Scientist: The starting design is an antibody Fv against arsenate reductase from Bacteroidota.

Target: MEDKIYHLSTCDTNRKILAEVKPGKKVKQINIKENNISEEDLDYVAEQLGGYEQVFSRKAQKYRKLGLHERELSEQEIKQLILEEYTFLKRPVSIINGKAFAGYTKEMVEGLKAELHAKKK

Starting Fv: VH: QVQLQQWGAGLLKPSETLSLTCAVYGVSVTDRYSYWIRQPPGKGLEWIGEILDSVYTNYNPSLKSRVTISVDTSKNQFSLKLSSVTAADTAVYYCARDDNEDTDSRDASFSIWGQGTMVTVSS VL: DIQMTQSPSSLSASVGDRVTITCRASQSIDEELNWYQQKPGKAPKLLIYAAYFLQSGVPSRFSGSGSGTDFTLTISSLQPEDFATYYCQQDFVLDLTFGQGTKLEIK

This is the structural model for those sequences.
């Protein structure tokens, strides 16, 4: 499994997180506006984190525009929304040493930084 | 540099309609959410509501029946109307927006504020 | 509806003091909390966004912490220009709410 970070390059929070954790040249950084998360990677991250709900962002403008705030969404609906529209992906999303991370809580950022700088092999 | 300038009548009689306008400079009024917030004298801040893309509104439930927020894209302005005012509506009214580079998400971190308009409802 | 409760409502402090102001949400709001400073007759000024991130142009003596329901704004060494009222605000749900404010006065 390749080490990678899905992020939004225009997101100030994502830029500050990347500057803080310093991923290094071997970690692939993927701007989700240009290349959204793959279905394979989304399935992997969702399985590790306890569901597609765990990587779903309600801050997307389309959350309100599509009326999603007025109803409950199934896991399959959430998966499809994320695959169709990058703004529904909670960001950043990282796969580092096979471990998944999502979001920008301080706890998540510190865990990501620790994993990035742990000894490999 | 993004700036907000606001204006409107500062003195109203009970039952009149409050009407305020906020001009947006430096960016399009439709590029993200625009907000109205008020502050009664000596009291805290109260969010009134917001608008995106001229049509997608969300209003404070306590004010929803009396509030209309709208956009004039040709003038790059957004406005607030609050009907049937009483003395309880006396407050400084602010327009506000974020200035984050990401315009694809809703972000209610108010980094840009209008200068404020004091509205007094006589009685 | 998410209620935001600040503590204390007011406090007096001296220049150079370390000051903490707390904000509690009635339910988890993750890290979706902003802090504002307001001086009399002026619009509020954004200090901290997303609980931790310092707004551009804000002095580094200001810091934020917390996640979930309990949040803290800290001023490490109080300066004369820091006497103001401070507000927290949640950005977790569509219906935005502010804390009632904390007034910081010179002793």
């Amino acid at each position: 499994m390749e080490d990678k970070i899905y992020h939004l390059s225009t997101c100030d929070t994502n830029r500050k997180i990347l500057a803080e954790v310093k991923p290094g040249k071997k970690v692939k950084q993927i701007n989700i506006k240009e290349n959204n998360i793959s279905e394979e990677d989304l399935d992997y991250v969702a399985e590790q984190l306890g569901g597609y709900e765990q990587v779903f962002s309600r801050k997307a403008q389309k959350y309100r525009k599509l009326g999603l705030h007025e109803r409950e969404l199934s896991e399959q609906e959430i998966k499809q929304l994320i695959l169709e529209e990058y703004t529904f992906l909670k960001r950043p999303v990282s796969i580092i040493n096979g471990k998944a991370f999502a979001g920008y809580t301080k706890e998540m950022v510190e865990g990501l930084k620790a994993e990035l700088h742990a000894k490999k092999k | 540099q993004v700036q907000l300038q606001q204006w409107g009548a500062g003195l109203l009689k009970p039952s009149e309609t409050l009407s305020l306008t906020c001009a947006v400079y430096g960016v399009s009024v439709t590029d993200r959410y625009s907000y109205w917030i008020r502050q009664p004298p000596g009291k805290g801040l109260e969010w009134i509501g917001e608008i995106l893309d001229s049509v997608y509104t969300n209003y404070n439930p306590s004010l929803k029946s009396r509030v209309t927020i709208s956009v004039d894209t040709s003038k790059n302005q957004f406005s607030l109307k609050l009907s049937s005012v009483t003395a309880a509506d006396t407050a400084v009214y602010y327009c506000a927006r974020d200035d984050n580079e990401d315009t694809d998400s809703r972000d209610a971190s108010f980094s840009i504020w209008g200068q404020g308009t004091m509205v007094t409802v006589s009685s | 509806d998410i209620q935001m409760t600040q503590s204390p409502s007011s406090l007096s402090a001296s220049v150079g003091d370390r000051v903490t102001i707390t904000c509690r949400a009635s339910q988890s709001i993750d890290e979706e909390l902003n802090w504002y400073q307001q001086k009399p007759g002026k619009a509020p000024k954004l200090l901290i966004y997303a609980a931790y991130f310092l707004q551009s142009g804000v002095p580094s003596r200001f810091s934020g912490s917390g996640s979930g329901t309990d949040f803290t704004l800290t001023i490490s060494s109080l300066q004369p220009e820091d006497f103001a009222t401070y507000y927290c605000q949640q950005d977790f749900v569509l219906d935005l709410t502010f804390g009632q404010g904390t007034k910081l006065e010179i002793k």

How does it sit?

Colleague: Structures and binding effects alike are computed here, with nothing measured. Numbering runs sequentially along each chain; H: and L: mark the heavy and light chains, and target residues have no prefix. CDR-H3 reaches the target loops around T10, K59 and R91, while CDR-H2 lies against helical Q61, R64 and K65. The light chain covers the helix from D12 to I17 and the stretch from Y104 to K106.

Scientist: What does H:R106E do in CDR-H3?

Colleague: Predicted affinity is much lower. The arginine forms a backbone-to-backbone hydrogen bond with K59. Glutamate could too, so that contact doesn't explain the loss, and the candidate has no reliable pose to inspect.

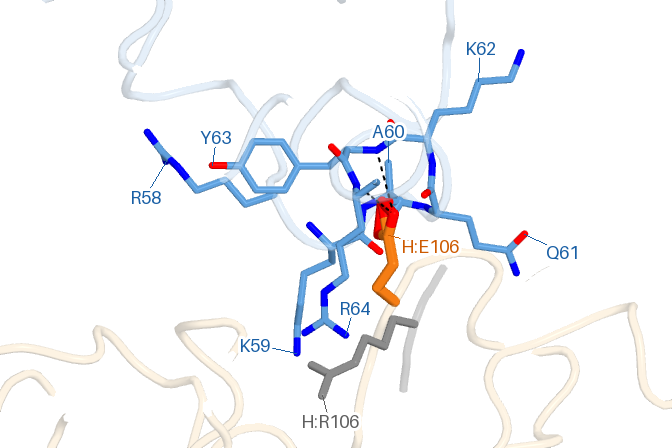
H:R106E near target K59, A60 and Q61, with the old side chain gray, the new one orange and target residues blue. The close-ups each come from a single predicted structure, whose polar contacts are dashed; the description keeps to bonds found in a majority of the models.

Scientist: And H:Y56P/L:Y49F, in CDR-H2 and the light framework?

Colleague: That candidate is predicted to bind worse. Proline swaps tyrosine's contact with K65 for a backbone hydrogen bond to R64, and H:L52 and H:D53 also lose K65. Lacking a hydroxyl, L:F49 only rests against D12 and K16 instead of hydrogen bonding to them. Either replacement could be responsible.

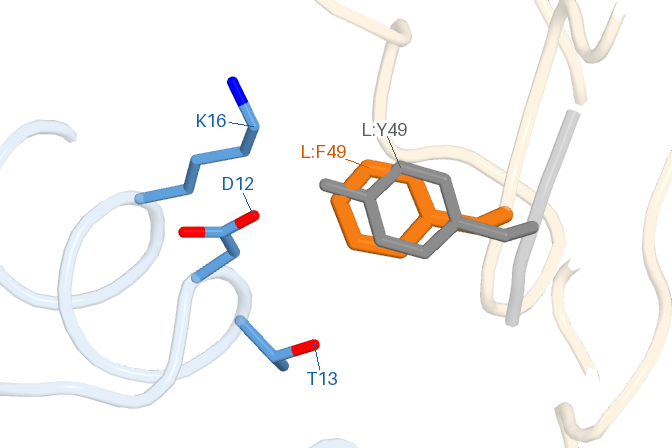
L:Y49F with target D12, T13 and K16.

Scientist: What about adding a hydroxyl in CDR-L2, with L:F53Y?

Colleague: The modelled interaction gets weaker. Phenylalanine nestles against T13, K16 and I17. Tyrosine keeps T13 and hydrogen bonds to the Y104 backbone but leaves the others, and L:Y49 loses its bond to D12. This patch seems to prefer a nonpolar group.

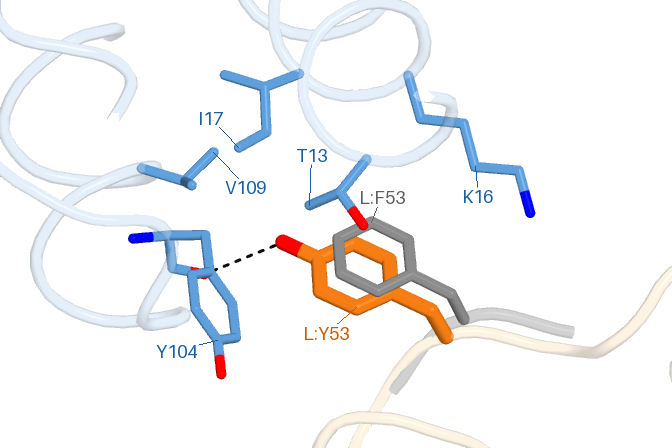
L:F53Y among target T13, K16, I17 and Y104.

Scientist: Suppose both heavy loops get a smaller side chain, with H:T57S/H:E101D?

Colleague: Predicted binding is greatly reduced. In the incumbent, the H:T57 backbone bonds to R64, while H:E101 touches T10 and forms a salt bridge with R15. The candidate's placement is uncertain, and this pair alone can't apportion the loss.

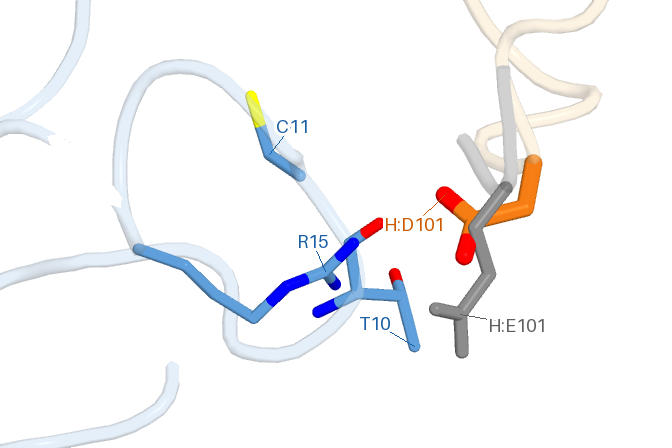
H:E101D beside target T10, C11 and R15.

Scientist: And a larger residue in CDR-H2, H:T57W?

Colleague: It is far inferior by the score, with no dependable pose. The R64 bond uses the backbone, so tryptophan's bulk may disturb the loop that presents it.

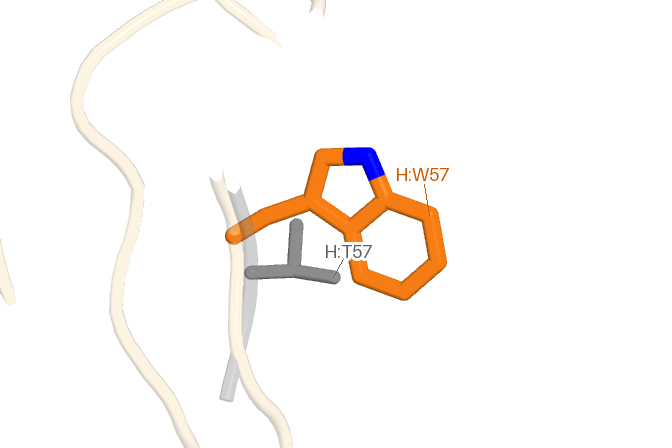
H:T57W, with no target residue near enough to draw.

Scientist: How does H:E101D fare alone?

Colleague: Predicted affinity is lower, though the drop is smaller than with H:T57S alongside. Aspartate keeps the charge but is a carbon shorter, so it may struggle to reach R15. The pose is too uncertain to confirm that.

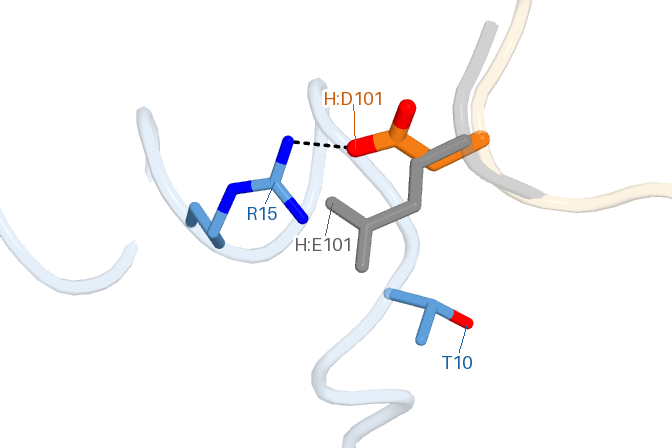
H:E101D with target T10 and R15.

Scientist: What happens with H:D104G in CDR-H3?

Colleague: The modelled interaction gets much stronger, and this becomes the incumbent. Glycine gives up aspartate's salt bridge with K33, hydrogen bond to Y86 and contact with T87, keeping the backbone bond to Q61. Nearby, H:D102 loses L8 and R91 but gains a backbone bond to T10, and H:T103 settles against L8 and C11. Extra room or flexibility may let the loop fit better, outweighing the lost bonds.

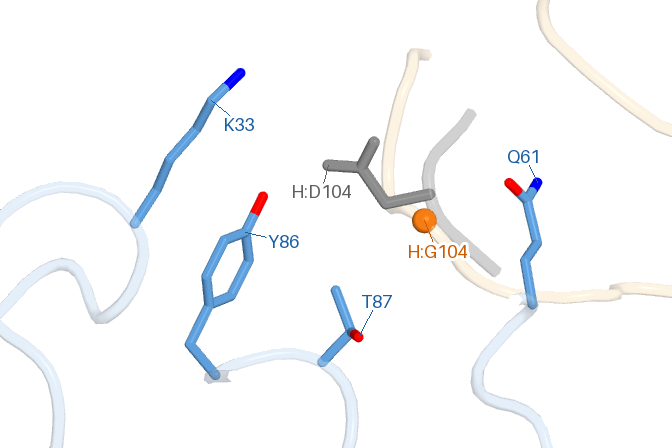
H:D104G with target K33, Q61, Y86 and T87.

Scientist: With that glycine carried forward, what does H:D53Q do in CDR-H2?

Colleague: Predicted binding falls sharply. Aspartate forms a salt bridge with K65, whereas neutral glutamine only grazes it. The negative charge probably matters.

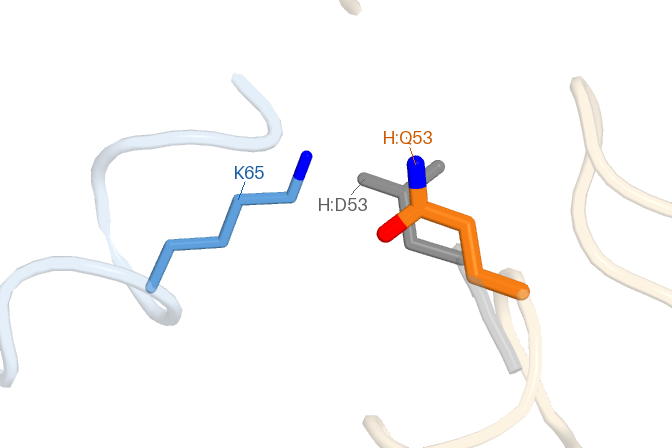
H:D53Q beside target K65.

Scientist: And H:D53S/L:Y52F, which also changes CDR-L2?

Colleague: It is predicted to bind much worse. Serine likewise forfeits the K65 salt bridge. The incumbent's L:Y52 lies against T105 and K106 and hydrogen bonds to the backbone from Y104 to K106; phenylalanine keeps only the K106 contact. Both losses could contribute.

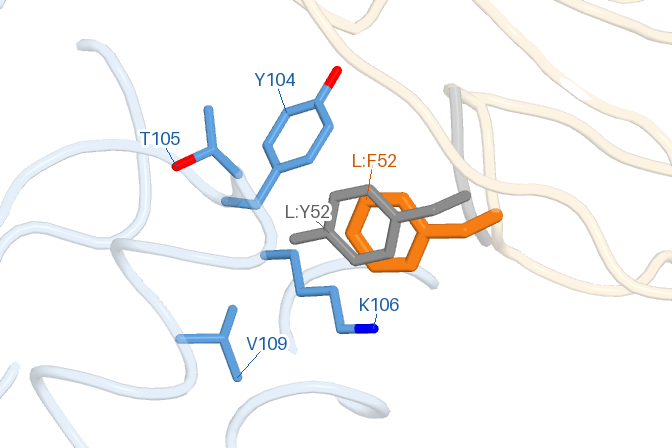
L:Y52F with target Y104, T105 and K106.

Scientist: What about a small polar side chain, L:F53N?

Colleague: Predicted affinity is far lower. The ring now spans T13, K16, I17 and Y104, but asparagine just brushes K16. L:A50 also loses Y104, and L:Y52 loses T105. That again suggests a need for nonpolar surface.

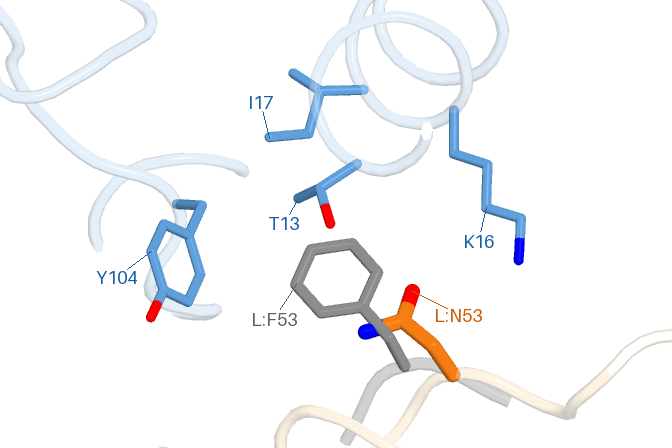
L:F53N among target T13, K16, I17 and Y104.

Scientist: How does H:S34W/H:S105Q do, in CDR-H1 and CDR-H3?

Colleague: Predicted binding is improved, and both replacements enter the incumbent. H:S105 touches K59 and hydrogen bonds to Q61 and R91. The longer glutamine keeps K59 and R91, drops Q61, meets A60, and bonds to S57 and the T87 backbone. H:D53 also gains packing against K65. Neither residue at H:34 contacts the target steadily, so glutamine's reach is a tempting explanation, but tryptophan could help indirectly.

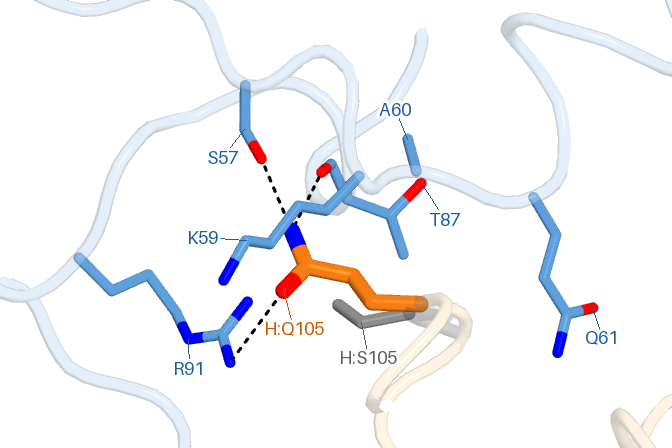
H:S105Q with target S57, K59, A60, T87 and R91.

Scientist: What does H:V55G/L:F53L do, in CDR-H2 and CDR-L2?

Colleague: It is inferior by the score. Leucine only skims T13 where the ring covered a broad patch, and L:Y52 loses its bonds to T105 and K106. Neither residue at H:55 has a lasting contact, though H:D53 loses its packing against K65. The pair leaves the cause open.

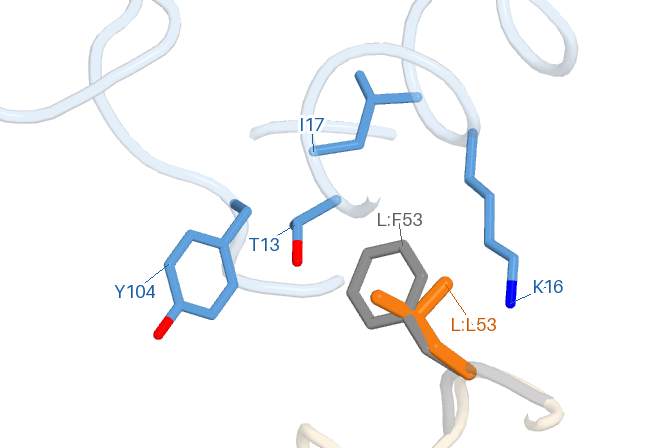
L:F53L with target T13, K16, I17 and Y104.

Scientist: And H:E101L/L:Y49W?

Colleague: The modelled interaction gets far weaker, and no trustworthy pose emerges. Leucine cannot form the R15 salt bridge, and tryptophan lacks the hydroxyl of L:Y49, which bonds to D12, T13 and K16. Either could matter.

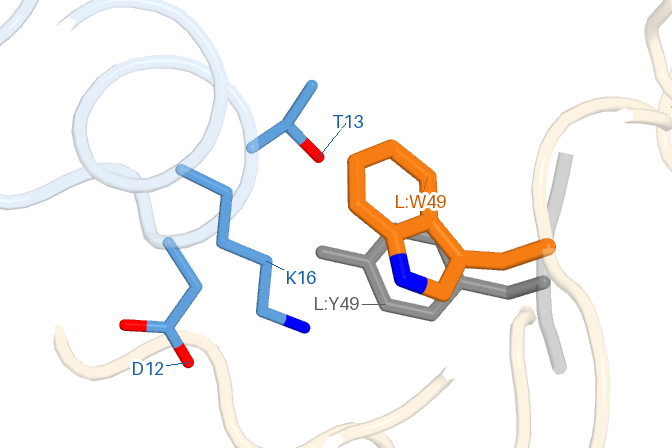
L:Y49W near target D12, T13 and K16.

Scientist: What about H:V55G by itself?

Colleague: It is predicted to bind worse. The position still has no steady contact, yet the H:D53 packing on K65, the H:E101 bridge to R15 and the L:Y52 bond to T105 all go. Valine may steady CDR-H2, and its removal could account for the earlier pair's loss.

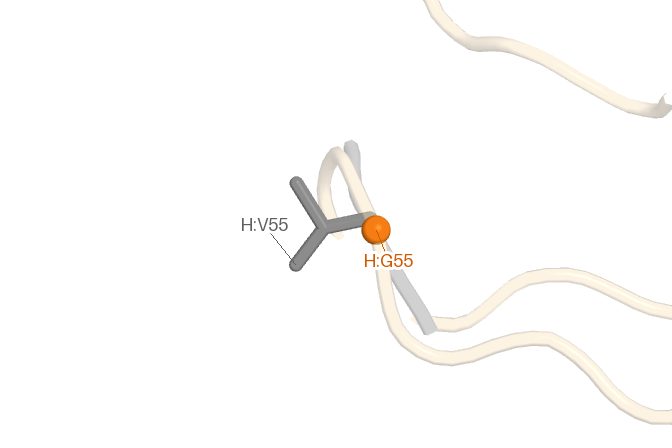
H:V55G, with no target residue within drawing range.

Scientist: And the leucine with a CDR-H3 replacement, H:N100D/L:F53L?

Colleague: Predicted binding is essentially unchanged, so the incumbent stays. Asparagine has no steady contact, and aspartate just grazes T13. Leucine keeps only Y104 from the ring's patch. L:Y49 gains packing against T13, while L:E32 loses Y104 and L:Y52 its bond to T105. Leucine may be tolerated, or aspartate may offset its cost.

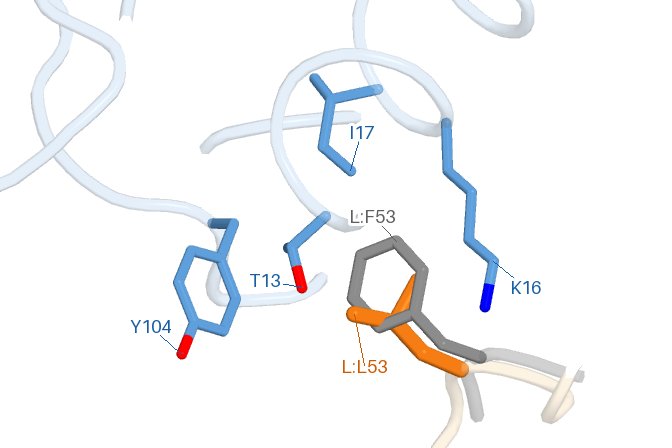
L:F53L beside target T13, K16, I17 and Y104.

Scientist: What comes of H:G104S/L:Q55W, in CDR-H3 and CDR-L2?

Colleague: Predicted affinity is much lower, and the pose is unreliable. In the incumbent, glycine bonds to the Q61 backbone and L:Q55 has only slight contact with K16. Serine might constrain the loop, or tryptophan might crowd that helix.

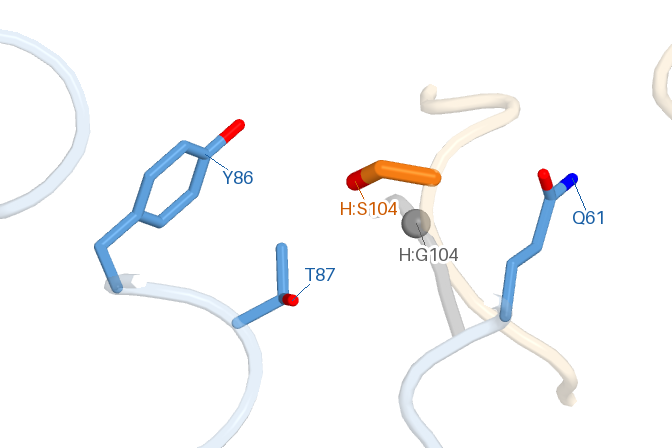
H:G104S with target Q61, Y86 and T87.

Scientist: Which design is best overall?

Colleague: The one carrying H:S34W/H:D104G/H:S105Q. It is predicted to bind far better than the start, with a confidently modelled interface.

Final Fv: VH: QVQLQQWGAGLLKPSETLSLTCAVYGVSVTDRYWYWIRQPPGKGLEWIGEILDSVYTNYNPSLKSRVTISVDTSKNQFSLKLSSVTAADTAVYYCARDDNEDTGQRDASFSIWGQGTMVTVSS VL: DIQMTQSPSSLSASVGDRVTITCRASQSIDEELNWYQQKPGKAPKLLIYAAYFLQSGVPSRFSGSGSGTDFTLTISSLQPEDFATYYCQQDFVLDLTFGQGTKLEIK

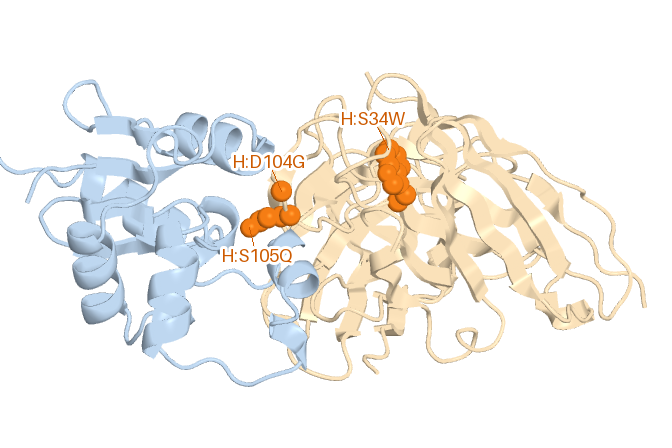
The whole final complex, with the target pale blue, the binder pale orange and side chains that differ from the start as orange spheres.

Scientist: So what does this target want from a binder?

Colleague: The predictions favor acidic partners for its basic residues: aspartate at H:53 for K65 and the longer glutamate at H:101 for R15. In CDR-H3 they favor glycine at H:104 against Q61, and glutamine at H:105 reaching S57 and R91, though that gain comes jointly with H:W34. On the light chain they favor a nonpolar side chain at L:53, preferably phenylalanine, over T13, K16, I17 and Y104. The tyrosines at L:49 and L:52 look worth keeping for their hydrogen bonds, although neither is changed alone.

They argue against neutralizing H:D53, shortening H:E101 or making L:53 polar. They also disfavor charge reversal at H:R106, tryptophan at H:T57 and glycine at H:V55, so a side chain can matter even when its residue meets the target only through the backbone, or makes no steady contact at all.